The target was the bacterial 2-oxoglutarate ferredoxin oxidoreductase subunit delta.

Target sequence: MSAKRFNVIIDQERCKGCGLCLRFCPASILKIDTEKLNKKGYHPSSVIKMERCLGCGNCSVVCPDAAITIQLLEGKEGGGYE

Starting antibody Fv, with heavy (HC) and light (LC) chains each numbered sequentially: VH: EVKLHQSGAELVNPGASVKISCKAPGYTFEYQYTEWVKQRPGHGLEWIGEILPGNGKINYNEKFKDKATFTADTSSNTAYMQLSSLTSDDSAVYYCAKNNINYWGQGTTVTVSS VL: DIELTQSPSSMYASLGERVTITCKASQDVRYFVNWFQQKPGKSPKTLIYHTNRLQDGVPSRFSGSGSGQDYSLIISSLEFEDMGIYYCLQYGILSVTFGGGTKLELK

Folding the sequences together gives this model.
Amino acid sequence: MSAKRFNVIIDQERCKGCGLCLRFCPASILKIDTEKLNKKGYHPSSVIKMERCLGCGNCSVVCPDAAITIQLLEGKEGGGYE
Amino acid sequence: EVKLHQSGAELVNPGASVKISCKAPGYTFEYQYTEWVKQRPGHGLEWIGEILPGNGKINYNEKFKDKATFTADTSSNTAYMQLSSLTSDDSAVYYCAKNNINYWGQGTTVTVSS
Amino acid sequence: DIELTQSPSSMYASLGERVTITCKASQDVRYFVNWFQQKPGKSPKTLIYHTNRLQDGVPSRFSGSGSGQDYSLIISSLEFEDMGIYYCLQYGILSVTFGGGTKLELK
């Protein structure tokens, strides 16, 4: 059986830093990135440990800013995704 | 394994305040909500609210909005809940929890004397 | 508020029996369900998180399933140590609510 890998893509300019994606991530792989400031003045969400993503989609479903997309990368090397 | 350590039992007078601590070892403290839960016989379990220590965002259960105040100290990995204007209805076991109530503290018993 | 109706409220079961406890939500909770056990005088112990994920250190006889409004905790073969009260919870966008509990006693 092949291992499934996932990429979490966060549109950091849409993100208002509400923290819901952190709350609903069972693998705890997200943070509010206090070292970044988007053009709207928010600290956006960032991924800490992409390789631990479970592919559950919780973060995407709960995001009120529609800022998060989950990509299946089965059988592929990771790209320069963010 | 995440182990949450809460402060010890409290015996307090009506009208007083109490502050309960919850220490979470590990580097994820500021990235995970700290949840607070009340348990007493006949009332089941009740969610009091939550704080995200990294940015201080707080969500209260409306029932507890005037009773509880949350703070957090990221330098010591410790969250706090203060309960004010205590009455006999506030006598309960209070739990902290983390990671969507996946990891529980040992509980803090608060007894408000009559 | 999202109400969780847990069934049964209590039950007796024999060692080795398959036990199923159900949790019905008043609306779709999209897999945001945990199950925990509490023994008298003890703090809660999570068994299952996110519907069907087994918590570290929990025996594999415990499993979870469900979707939408309907969730279940299953003990495949009851052991003496499984006595206690079992709860479901949901963690929605703005609230957390708990089931009323299921007291599990050995026959």

All structures were computed, and every statement about binding came from a prediction of the interface rather than a measurement.

## Candidate 1: LC positions 32 and 92

LC F32P+G92P was flagged for a predicted loss of affinity. In the starting design, LC F32 in CDR1 lay against target F24, N58 and V62, while LC G92 in CDR3 only grazed target F24. The candidate could not be placed reliably on the target. Proline removed an aromatic surface at one site and restricted a flexible backbone at the other, and either change could have been responsible. The starting design remained the current lead.

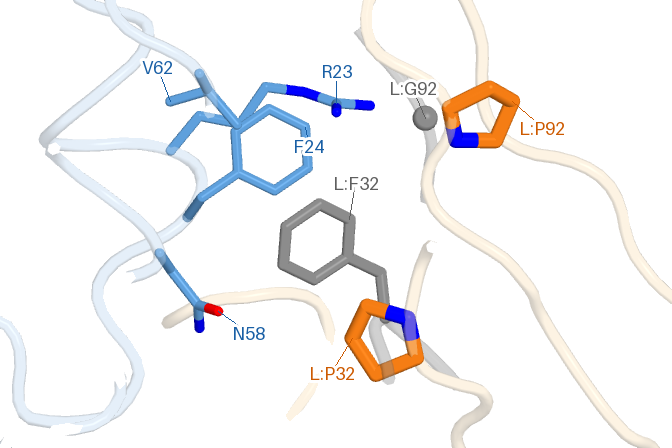
LC F32P+G92P laid onto the earlier pose near target R23, F24, N58 and V62, with old side chains in gray, new ones in orange and target residues in blue. In every panel, a dashed line is a polar contact in that particular model; the description keeps to bonds found in a majority of the models.

## Candidate 2: LC position 92

With LC G92F, predicted binding went down. A phenyl ring might have extended the glycine's marginal contact with target F24, but no dependable binding geometry emerged. Because this mutation stood alone, it suggested that the loop was sensitive to replacing the glycine, which can adopt backbone angles that other residues disfavor.

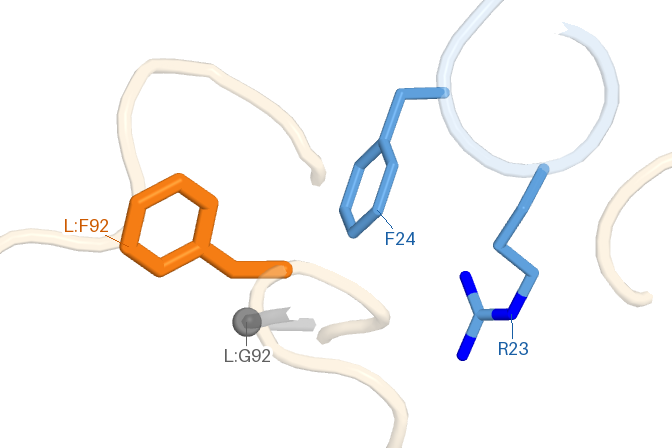
LC G92F with target R23 and F24.

## Candidate 3: LC positions 32 and 92

Against the current lead, LC F32W+G92V likely lost on predicted binding. Tryptophan preserved aromatic character where LC F32 had met target F24, N58 and V62, although with a larger ring system. Valine put a branched side chain in place of the glycine near target F24. The modelled complex was too uncertain to reveal new contacts, and the cost of tryptophan could not be separated from that of valine.

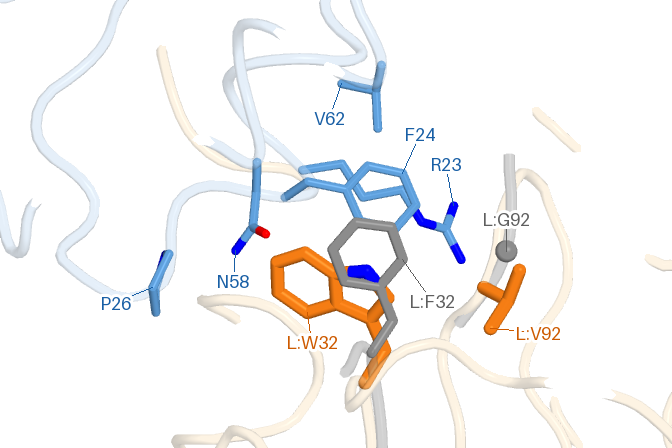
LC F32W+G92V with target R23, F24, P26, N58 and V62.

## Candidate 4: LC positions 93 and 96

LC I93M+V96Y raised a flag for a possible drop in computed affinity. Both original CDR3 side chains sat at the margin of contact, LC I93 near target R23 and F24, and LC V96 near target R23. The longer methionine and bulkier tyrosine yielded no trustworthy pose. They may have disturbed the shape of the loop around target R23, though neither was tested alone.

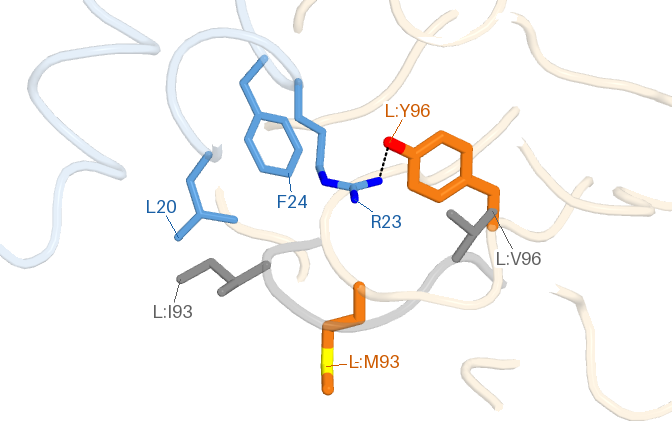
LC I93M+V96Y with target L20, R23 and F24.

## Candidate 5: LC position 95

For LC S95Q, modelled binding declined. The serine in CDR3 had only brushed target R23, and glutamine offered a longer polar side chain, yet the candidate's position on the target was unresolved. So faint an original contact did not explain the loss.

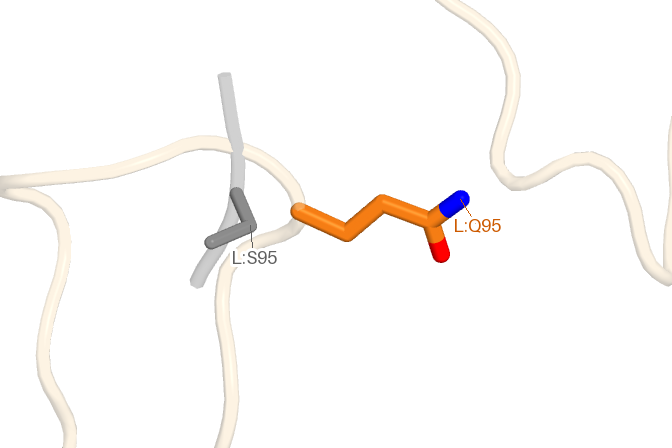
Close-up of LC S95Q, with no target residue near enough to be drawn.

## Candidate 6: HC position 33 and LC position 92

Compared with the current lead, HC Y33E+LC G92D was expected to bind less well. HC Y33 in CDR1 had rested against target R23, which already formed a salt bridge with HC E50, and LC G92 had lain at the edge of target F24. More acidic groups might seem suited to an arginine, but no credible complex resulted. Losing the tyrosine ring, crowding negative charges and replacing the glycine were all plausible causes. The starting design was still the current lead.

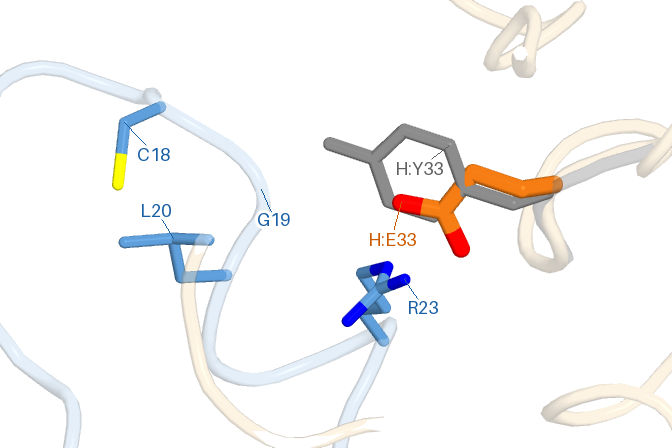
HC Y33E laid onto the earlier pose with target C18, G19, L20 and R23.

## Candidate 7: HC positions 31 and 54

HC Y31D+G54S was flagged for a large predicted gain in affinity. HC Y31 in CDR1 had contacted target K31 and I48. The aspartate gave up target I48 but stayed against target K31, where its negative charge plausibly suited the lysine, although no salt bridge was modelled.

In CDR2, HC G54 had made no consistent contact, whereas the serine reached target I32. Across the interface, LC L94 also gained a backbone hydrogen bond to target R23. The benefit could not be divided between the two mutations, and both were carried forward in the new current lead.

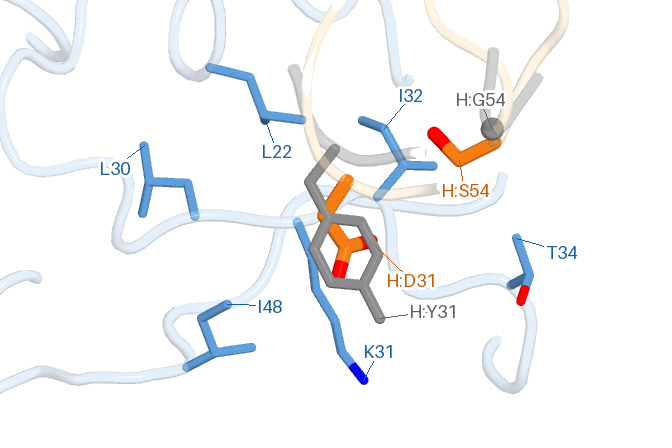
HC Y31D+G54S with target L22, L30, K31, I32, T34 and I48.

## Candidate 8: HC position 31

With HC D31F, predicted binding fell sharply. The aspartate had lain against target K31, and the phenylalanine variant had no well-defined pose. Together with the preceding candidate, this suggested that a small acidic residue suited the site better than an aromatic ring. Size and charge changed together, so their roles remained unresolved. HC D31 was kept.

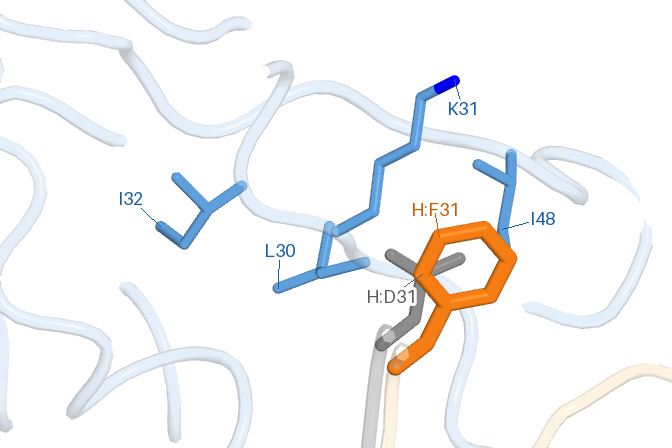
HC D31F with target L30, K31, I32 and I48.

## Candidate 9: HC position 57

Against the current lead, HC K57R likely won on predicted binding. The lysine in CDR2 had scarcely reached target C18. Arginine donated a hydrogen bond to the backbone of that residue and also settled against target L20. Since the positive charge was conserved, the gain probably came from the greater reach and flat, hydrogen-bonding end of arginine. This candidate became the current lead.

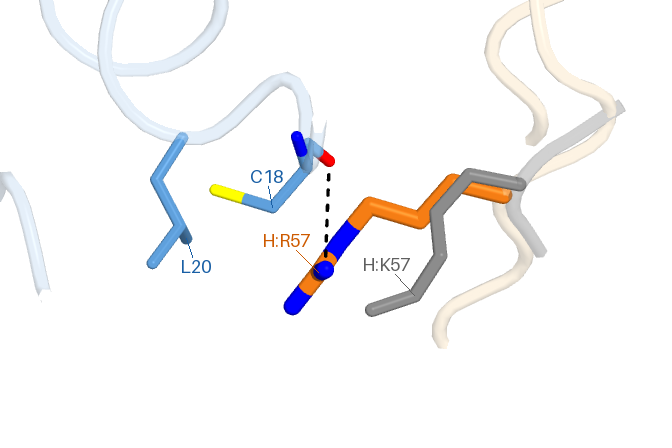
HC K57R with target C18 and L20.

## Candidate 10: LC positions 30 and 50

LC R30V+H50V drew a flag for a large loss of computed affinity. In the current lead, LC R30 in CDR1 hydrogen-bonded to target N58, and LC H50 in CDR2 lay against target P26. Valine could supply neither a side-chain hydrogen bond nor a flat ring to cover the proline. That was a reasonable explanation, but the complex could not be modelled with assurance and neither mutation was isolated. Both were discarded.

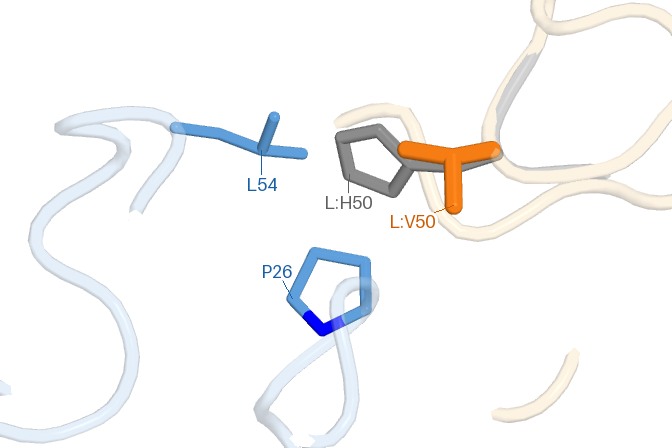
LC H50V laid onto the earlier pose with target P26 and L54.

## Candidate 11: HC position 100 and LC position 91

For HC N100A+LC Y91L, modelled binding dropped steeply. HC N100 in CDR3 had skimmed target L22, R23, C25 and P26, and alanine retained only a faint contact with target R23. LC Y91 had made a backbone hydrogen bond to target R23, whereas leucine lost that bond and leaned against target F24.

The effects spread further. HC Y33 lost its hydrogen bond to the target G19 backbone and its contact with target L22. LC H50 left target P26 and hydrogen-bonded to target N58, while LC Y49 met target P26 and LC R30 met target V61. The pattern suggested a shifted binder whose new LC contacts did not repay the losses, and the current lead was retained.

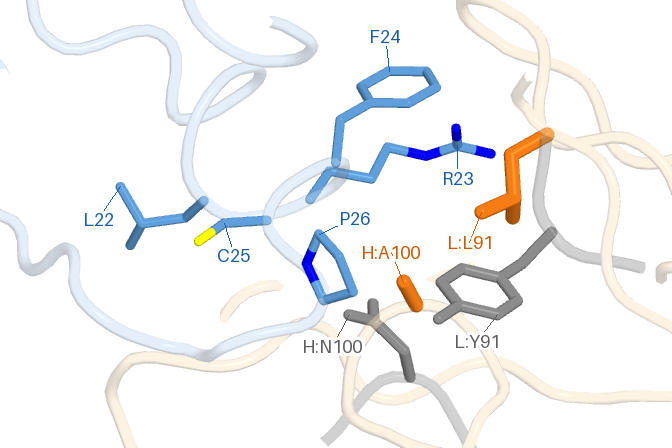
HC N100A+LC Y91L with target L22, R23, F24, C25 and P26.

## Candidate 12: HC positions 100 and 102

Relative to the current lead, HC N100P+N102G was expected to bind better. Proline exchanged the asparagine's light contacts with target L22, R23, C25 and P26 for similarly light ones with target C25, P26 and S28. Neither residue at HC position 102 engaged the target consistently.

The main differences lay elsewhere. HC D31 gained a hydrogen bond to the target I32 backbone, HC N55 gained one to the target C18 backbone, and LC L94 came against target L20. The hydrogen bonds from HC N99 to target S28 and from the LC L94 backbone to target R23 were lost. Proline and glycine may have reshaped HC CDR3 so that the other loops seated better. The pair was carried forward as the current lead.

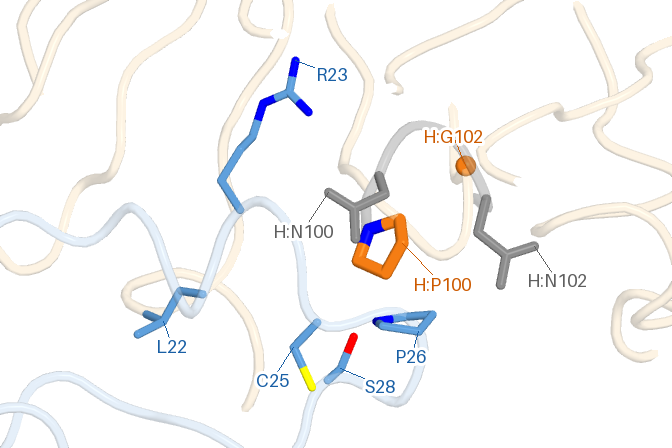
HC N100P+N102G with target L22, R23, C25, P26 and S28.

## Candidate 13: HC position 55 and LC position 92

HC N55I+LC G92W was flagged for a large predicted loss of affinity. HC N55 in CDR2 had hydrogen-bonded to the backbone of target G17 and C18. The nonpolar isoleucine contacted target I32 instead, and HC S54 lost its own contact there. Tryptophan turned the glycine's marginal contact into packing against target F24 and V62. LC Y91 also gained target F24 as LC L94 lost it, and HC Y33 met target G19.

The added nonpolar contact apparently did not make up for the lost hydrogen bonds and displaced neighbors. Replacing LC G92 may itself have contributed, as earlier candidates suggested. Neither mutation was kept.

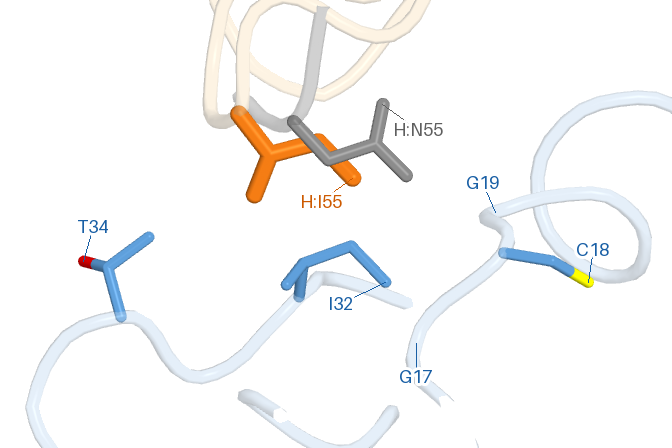
HC N55I with target G17, C18, G19, I32 and T34.

## Candidate 14: LC position 53

With LC R53L, predicted binding stayed about the same. The arginine in CDR2 had rested against target L54, and the shorter leucine only just reached it. Weakening this contact had little effect, which suggested that it contributed little. The current lead kept LC R53.

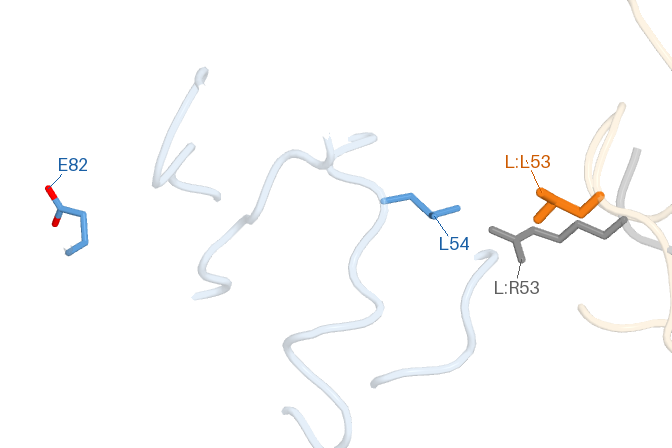
LC R53L with target L54 and E82.

## Candidate 15: LC position 91

Against the current lead, LC Y91R likely lost on predicted binding, and by a wide margin. Arginine preserved the tyrosine's backbone hydrogen bond to target R23, added a bond to that residue's backbone and lay against it. However, this brought two positive charges close together, and LC L94 lost target L20. Repulsion probably outweighed the added contacts, and the mutation was rejected.

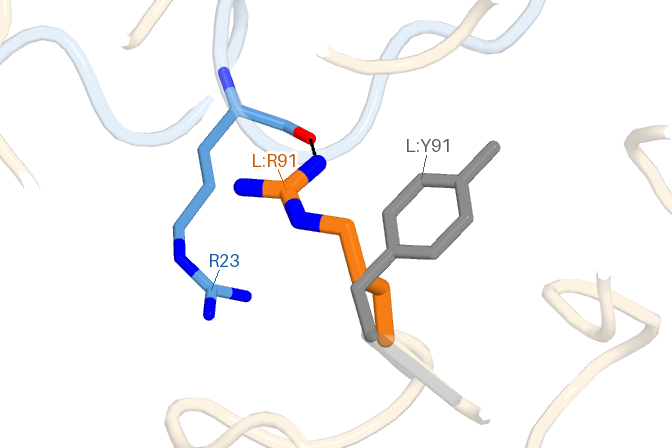
LC Y91R with target R23.

## The final design and the target's preferences

Candidate 12 was the best design overall. It carried HC Y31D+G54S+K57R+N100P+N102G with an unchanged LC, had a confidently modelled interface, and was predicted to bind far better than the starting design.

Final sequence: VH: EVKLHQSGAELVNPGASVKISCKAPGYTFEDQYTEWVKQRPGHGLEWIGEILPSNGRINYNEKFKDKATFTADTSSNTAYMQLSSLTSDDSAVYYCAKNPIGYWGQGTTVTVSS VL: DIELTQSPSSMYASLGERVTITCKASQDVRYFVNWFQQKPGKSPKTLIYHTNRLQDGVPSRFSGSGSGQDYSLIISSLEFEDMGIYYCLQYGILSVTFGGGTKLELK

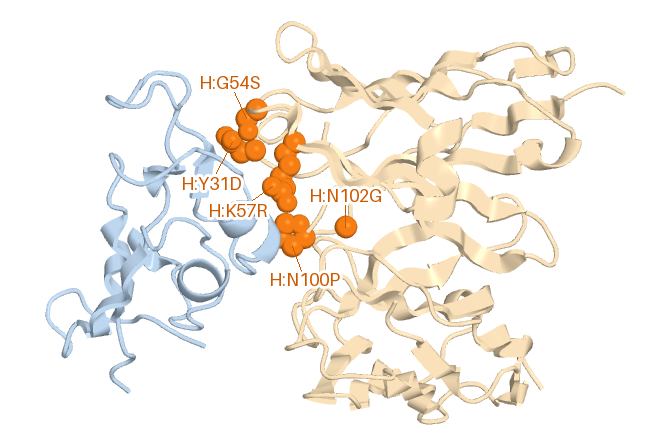
The final complex, with the target in pale blue, the binder in pale orange and side chains that differ from the start as orange spheres.

The predictions favored an interface centered on target R23, held by the acidic HC E50, the aromatic HC Y33 and the backbones of LC Y91 and I93. Nonpolar side chains covered the nearby surface, with HC L52 at target L22, LC F32 at target F24, and LC L94 at target L20 and F24. The ring of LC H50 lay at target P26.

The backbone of target G17 to G19 was best served by hydrogen-bond donors, namely HC N55, R57 and Y33. Near target K31 and I32, the models preferred the small acidic HC D31 and small polar HC S54. HC P100 and G102 helped as a pair, apparently through loop shape.

The predictions disfavored positive charge at LC position 91 and an aromatic ring at HC position 31. Every candidate that replaced LC G92 or otherwise altered LC CDR3 fared worse, as did those that replaced LC F32, LC R30 and H50, HC Y33 or HC N55, though mostly in paired mutations. Extra contact was not favored when it came with like-charge repulsion or the loss of hydrogen bonds to the target backbone.